Fitting a helical minibinder to a Pseudomonas DUF3077 protein

The chemical problem at this site was how to cover a long, mixed surface. Its helices displayed leucines, valines and methionines among serines and threonines, with charged side chains and a stretch of loop nearby. Burying nonpolar groups releases water, but burying a polar group without a partner costs energy, and a binder had to balance the two.

The target was a DUF3077 domain-containing protein from Pseudomonas: MDRYEPVNKSGITNAPTEELIKSMSQVAATLRSSFTLLLSAAVRLAEAGQDEEASGLVKLAKVIEDAEDTMRIHTKDASEGKIVKLNLH

The starting design was a minibinder of 92 residues: MKKKKKEKKVLKMLLELLTGVVEIIESVFDDSSDTEDNIEKLGELMVKIIKFEKKAKKDGDKPLLEVIEALAQLVAALIEFMNILREFKKAV

A model of the two together, with the target as the first chain:
């Protein structure tokens, strides 16, 4: 099979990029699930009178929410053939 | 009442573990970080998470166990992502 027909729509046959996109999507989905569980745990701690611990969980959940948003931006960039900034330079 | 002091200590240890996980998540988005170093630190966190999981199961603390299991899934996903990112850098 000759390769003189370079129909390059970037990402069609690029298996490493497809693996990266899938992995970034899975991380984003896991960040969202963790965010939901941490907020639920924070509510339970606050109801139990453990306000300091509840406040700590809310702060951590906020960082996770921001990380999900950033990861989804990178996932979209990769699926559009753009250079992903995560440690790729 | 008498057991609240022990429960508060366990929750503080969990918050310290969560802080470590969040710091590595932030490191993933920081281009000054090293991929191999992040993988190693995530592995160390996974060992700690598994240890807490055993303790939470033994104590029957379901809300704590749910949080610990979510952290394990997140750290496992991050390890797999970092491995794939490392291979992607080699292909580029």
């Amino acid at each position: 099979m000759d390769r003189y027909e370079p129909v390059n729509k970037s990402g069609i046959t690029n298996a490493p990029t497809e693996e990266l996109i899938k992995s970034m999507s899975q991380v984003a989905a896991t960040l969202r699930s963790s965010f939901t569980l941490l907020l639920s745990a924070a509510v339970r701690l606050a109801e139990a009178g453990q306000d300091e611990e509840a406040s700590g969980l809310v702060k951590l959940a906020k960082v996770i929410e921001d990380a999900e948003d950033t990861m989804r931006i990178h996932t979209k960039d990769a699926s559009e053939g753009k250079i992903v900034k995560l440690n790729l330079h | 009442m008498k057991k609240k002091k022990k429960e508060k200590k366990v929750l503080k240890m969990l918050l310290e573990l969560l802080t470590g996980v969040v710091e590595i998540i932030e490191s993933v988005f920081d281009d000054s970080s090293d991929t191999e170093d992040n993988i190693e630190k995530l592995g160390e966190l996974m060992v700690k998470i598994i240890k807490f999981e055993k303790k939470a199961k033994k104590d029957g603390d379901k809300p704590l166990l749910e949080v610990i299991e979510a952290l394990a899934q997140l750290v496992a996903a991050l390890i797999e992502f970092m491995n794939i990112l490392r291979e992607f850098k080699k292909a580029v």

Every structure and binding effect that follows was predicted by computer, and none was measured. A script chose each change and made it in the best design so far, which we will call the parent.

1. We began with F88V, in the binder's third helix, where the phenylalanine lay against target P16, T17 and L20. The prediction was that with this change the binder would bind the target worse. The mutant could not be placed on the target with confidence. Valine is nonpolar too, but it probably lacked the reach and breadth to cover this patch, and F88 stayed.

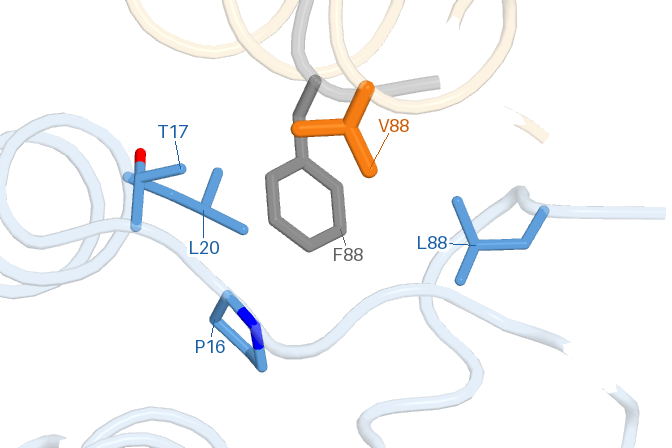
The F88V change beside target P16, T17, L20 and L88, with the old side chain in gray, the new one in orange and the target's residues in blue. The close-ups each come from a single predicted structure, whose polar contacts are dashed; the text follows the consensus of the predictions, so the two can differ.

2. A70V altered an alanine earlier in the same helix, which only grazed target S34 and L37. When modeled, it appeared to impair binding, and A70 was retained. No reliable arrangement of the complex emerged. A light contact need not mean spare room: the branched valine may have crowded the target, and it also favors a helix less than alanine does.

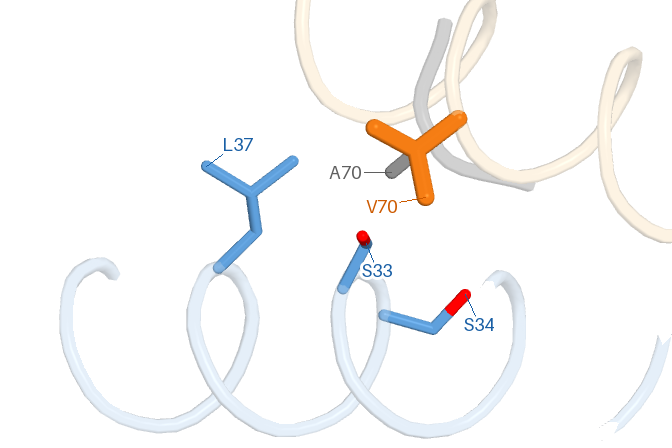
The A70V change with target S33, S34 and L37.

3. F29D took us to the binder's first helix, where the ring rested on target A67, T70, M71, H74 and L86. After this change, the binder showed a predicted loss in affinity relative to the parent. Its position on the target became uncertain. Aspartate presumably gave up the ring's broad contact while bringing a charge to a largely nonpolar patch. The change was dropped.

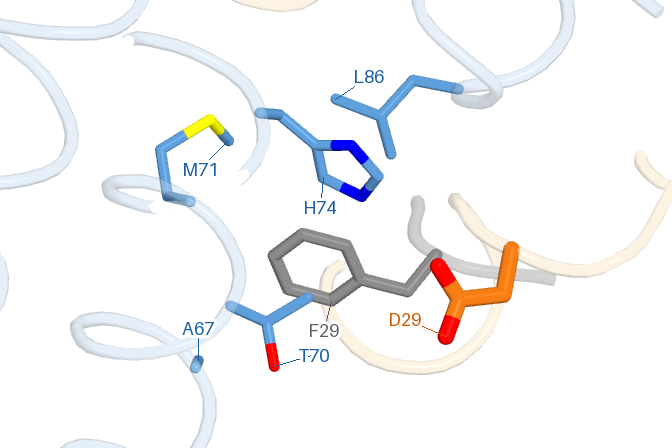
The F29D mutant laid onto the parent's pose, with target A67, T70, M71, H74 and L86.

4. K89M lay near the end of the binder's third helix. The lysine leaned on target N87 and L88 and made a hydrogen bond to the backbone of N87. Mutant against parent, predicted binding came out about even, so the lysine stayed. Methionine merely brushed the same residues and lost the hydrogen bond, which suggested that this bond contributed little, perhaps because water competed for it.

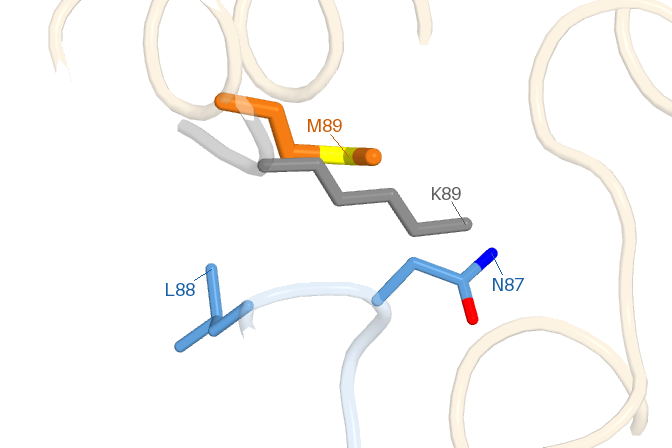
The K89M change with target N87 and L88.

5. F29K returned to the binder's ring on target A67, T70, M71, H74 and L86. With lysine there, the binder was expected to bind worse, and the parent stood. Again the model settled on no dependable pose. Since both charges had fared poorly, the likely trouble was the exchange of a flat, nonpolar ring for a group that prefers water.

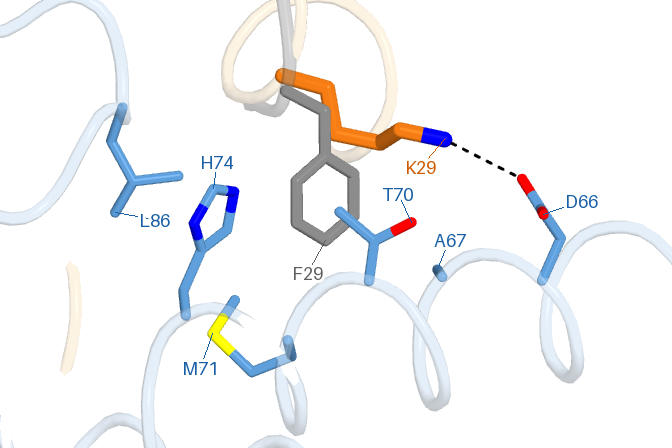
The F29K change with target D66, A67, T70, M71, H74 and L86.

6. F81S changed a phenylalanine in the binder's third helix that sat among target L20, S23, M24, V27, M71 and L86. In the model, the change appeared to weaken binding, and it was set aside. The mutant had no trustworthy placement. A small, polar serine would probably have left most of this hydrophobic surface uncovered.

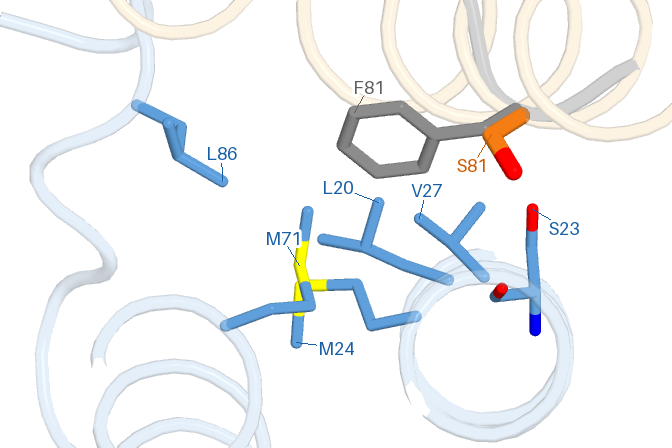
The F81S mutant laid onto the parent's pose, with target L20, S23, M24, V27, M71 and L86.

7. F81D replaced the same binder ring, amid the target's leucines, methionines and valine. After this change, computed affinity fell far below the parent's, and it too was discarded. How the mutant would sit was unclear. Aspartate likely added a second penalty to the loss of bulk, since a carboxylate is costly to strip of water with no positive partner at hand.

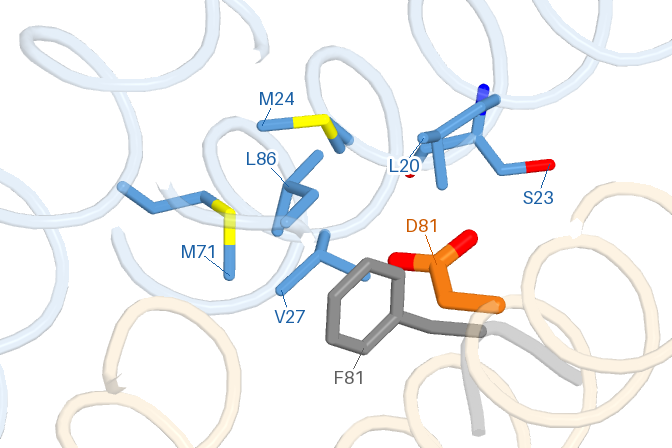
The F81D change with target L20, S23, M24, V27, M71 and L86.

8. F81Y added a hydroxyl to that ring, in the same cluster around target L20, M24, V27 and M71. In predicted binding, the advantage went to the mutant by a wide margin, and it became the parent. The tyrosine stayed against those residues, and its backbone made a hydrogen bond to target S23. It no longer reached target L86, while binder F29 lost touch with target H74 and L86. Keeping an aromatic ring plausibly preserved what serine and aspartate had forfeited, but the contacts did not explain so large a gain over phenylalanine.

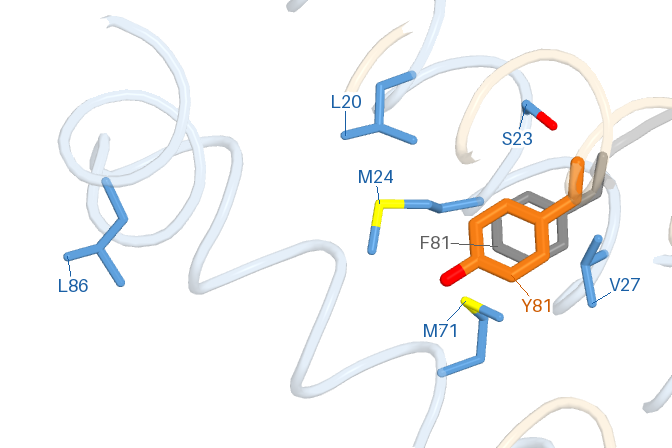
The F81Y change with target L20, S23, M24, V27, M71 and L86.

9. F88Y made the same substitution, on the new parent, at the binder ring covering target P16, T17 and L20. With this change, the binder was predicted to bind about equally well, so F88 remained. Tyrosine kept those contacts and also reached target L88; elsewhere, binder L11 met target E52 and binder L14 met target E53. Taken with the valine result, this suggested that the patch needed a large ring and was indifferent to the hydroxyl.

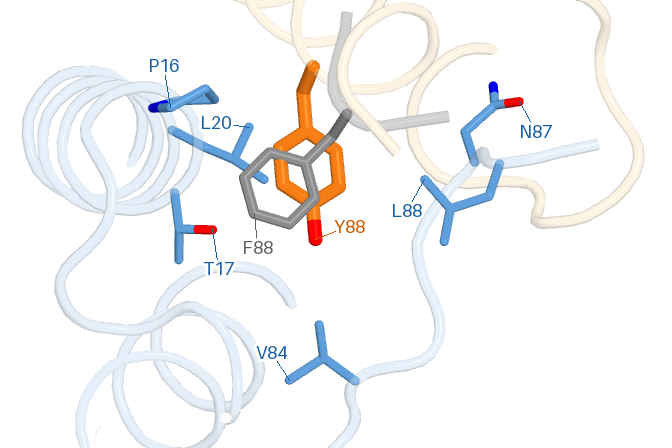
The F88Y change with target P16, T17, L20, V84, N87 and L88.

10. L78M concerned a leucine in the binder's third helix that pressed against target V27. Modeling indicated that it impaired binding, and the leucine was kept. Methionine held no consistent contact with the target. Although the two are similarly hydrophobic, the branched leucine may have fitted against the valine in a way that a more flexible chain did not.

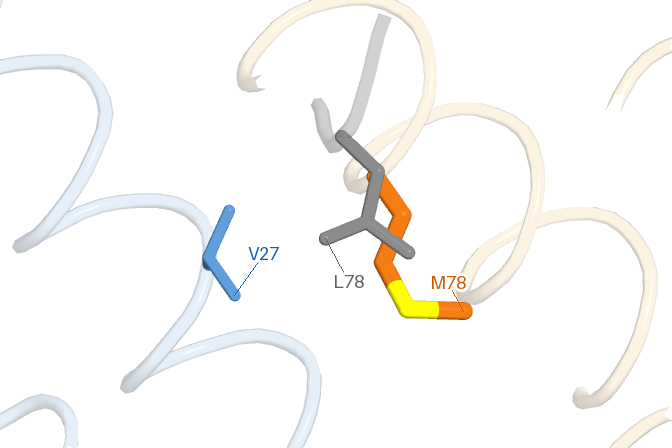
The L78M change with target V27.

11. L64K lay near the start of the binder's third helix, where the leucine had no lasting contact with the target. After this change, the binder showed a predicted gain in affinity, and the mutant became the parent, now carrying Y81 and K64. The lysine formed a hydrogen bond to target Q50. Binder P63 also settled against target L45, binder L11 against target E52, and binder L14 against target E53, though the last two contacts had appeared with F88Y without benefit. A long polar side chain probably suited this edge because it could reach a partner that leucine could not use.

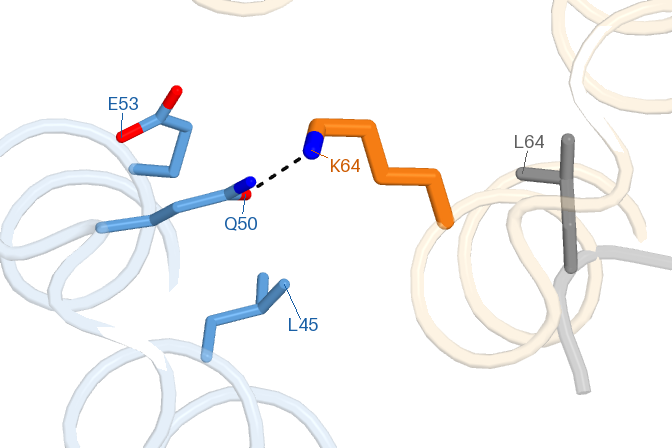
The L64K change with target L45, Q50 and E53.

12. D31R moved us to the loop after the binder's first helix, where the aspartate lay against target K85. Set against the parent, the mutant was at a large disadvantage in predicted binding and was not kept. Arginine touched target N87 instead, while binder L85 gained contact with target L88, and binder F88 with target I83. Reversing the charge beside a lysine may have turned attraction into repulsion, although no salt bridge had been seen there.

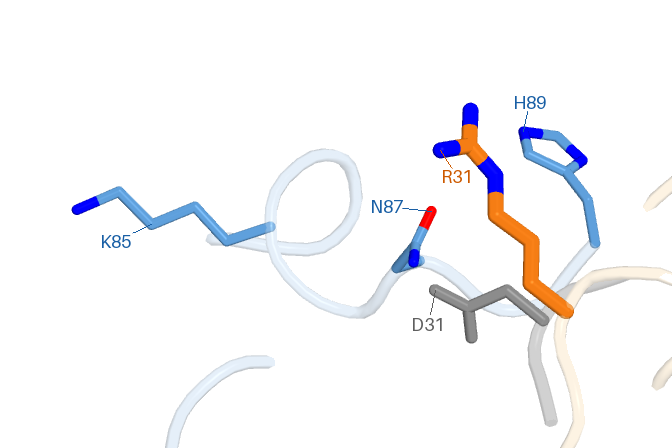
The D31R change with target K85, N87 and H89.

13. D31G removed the side chain of that same binder aspartate next to target K85. With glycine, the binder was expected to bind worse, and D31 stayed. Glycine only skimmed target N87, and binder F88 again met target I83. Removing the negative charge had cost less than reversing it, which fitted an electrostatic role for the aspartate, though a looser loop might also have contributed.

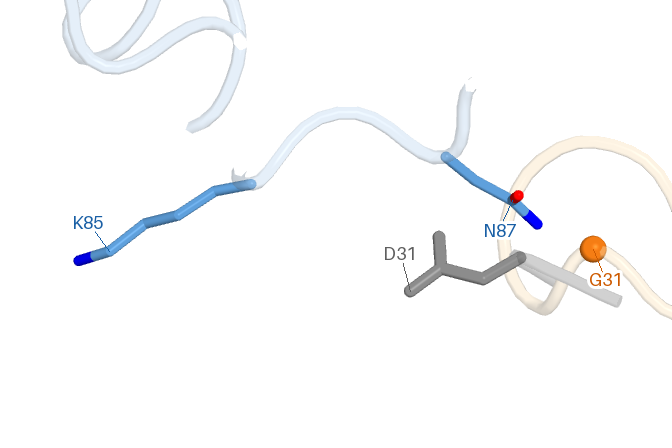
The D31G change with target K85 and N87.

14. F29Y put a hydroxyl on the binder ring that now rested on target A67, T70 and M71. In the model, this appeared to impair binding severely, so F29 was retained. The binder shifted, and the tyrosine lay against target D66 and A67, hydrogen bonding to their backbone. Binder L18 traded target G56 for L60, and binder L74 gained target S34, but binder L14 left target E53 and the bond from binder K64 to target Q50 was lost. Satisfying the hydroxyl may have pulled the binder out of register. Like aspartate and lysine, tyrosine brought polarity to a spot that seemed to want none.

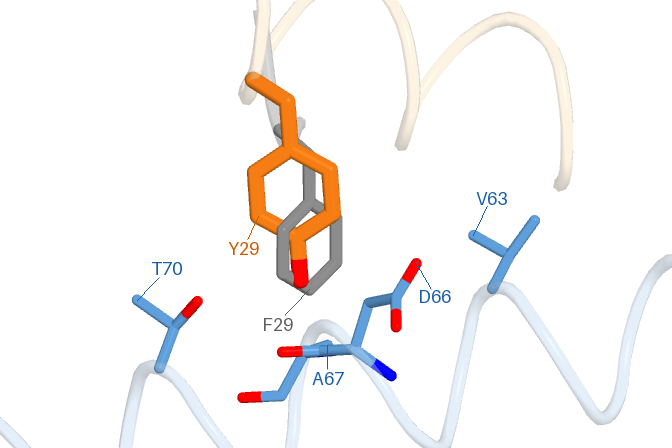
The F29Y change, with the parent laid onto the new pose, beside target V63, D66, A67 and T70.

15. V92N changed the binder's terminal residue, which had only glancing contact with target R3 and L88. Afterward, predicted affinity was roughly on a par with the parent's, and the valine stayed. Asparagine made no persistent contact with the target. A chain end so lightly engaged probably had little to lose.

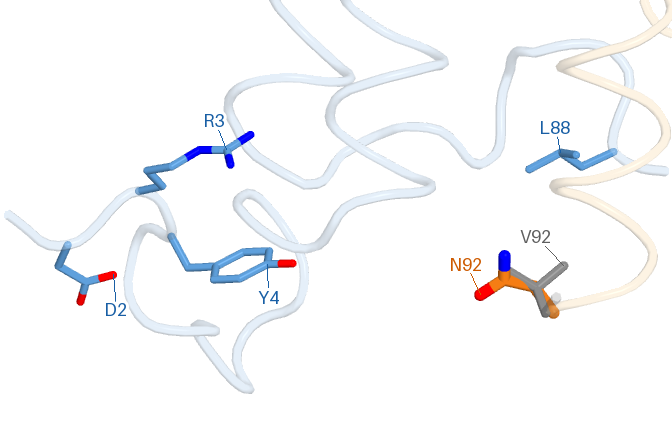
The V92N change with target D2, R3, Y4 and L88.

16. L85V shortened a leucine in the binder's third helix that touched target L20 and L86. Between mutant and parent, predicted binding was close to a tie, and the parent was kept. Valine just reached target L20 and N87, while binder Y81 gained contact with target S23, and binder K89 with target H89. These may have offset the loss, or the neighboring rings may have been doing most of the work.

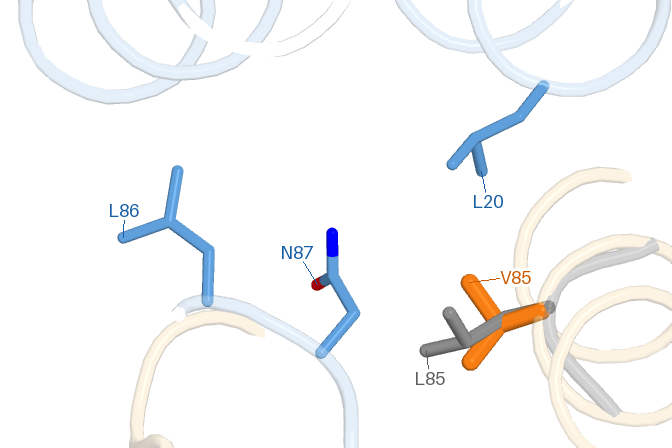
The L85V change with target L20, L86 and N87.

The best design overall carried F81Y and L64K. It was predicted to bind far better than the starting design, with a confidently modeled interface.

Its sequence was: MKKKKKEKKVLKMLLELLTGVVEIIESVFDDSSDTEDNIEKLGELMVKIIKFEKKAKKDGDKPKLEVIEALAQLVAALIEYMNILREFKKAV

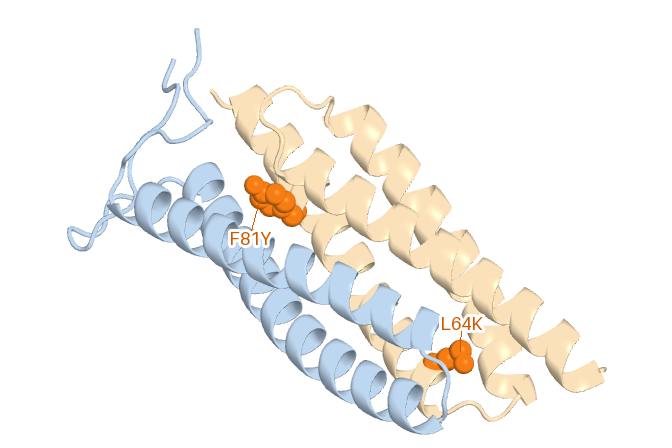
The whole final complex, with the target in pale blue, the binder in pale orange and the side chains that differ from the start as orange spheres.

What, then, did this target want? The predictions favored aromatic anchors, each with its own tolerance for polarity. Binder position 81, against target L20, M24, V27 and M71, did best with tyrosine. Position 88, over target P16, T17 and L20, accepted phenylalanine or tyrosine. Position 29, on target A67, T70 and M71, preferred phenylalanine to every alternative tried. Between the anchors, the models favored leucine at binder 78 against target V27 and a small alanine at binder 70 beside target L37. Binder L18, V22, V67 and L74 extended the nonpolar face, though they were never varied.

At the edges, the predictions favored lysine at binder 64, within reach of target Q50, and aspartate at binder 31, beside target K85. Binder positions 85, 89 and 92 tolerated the changes tried. The things to avoid, by these calculations, were small or charged replacements for the rings, a hydroxyl at binder 29, extra bulk at binder 70, and the loss or, especially, reversal of the charge at binder 31.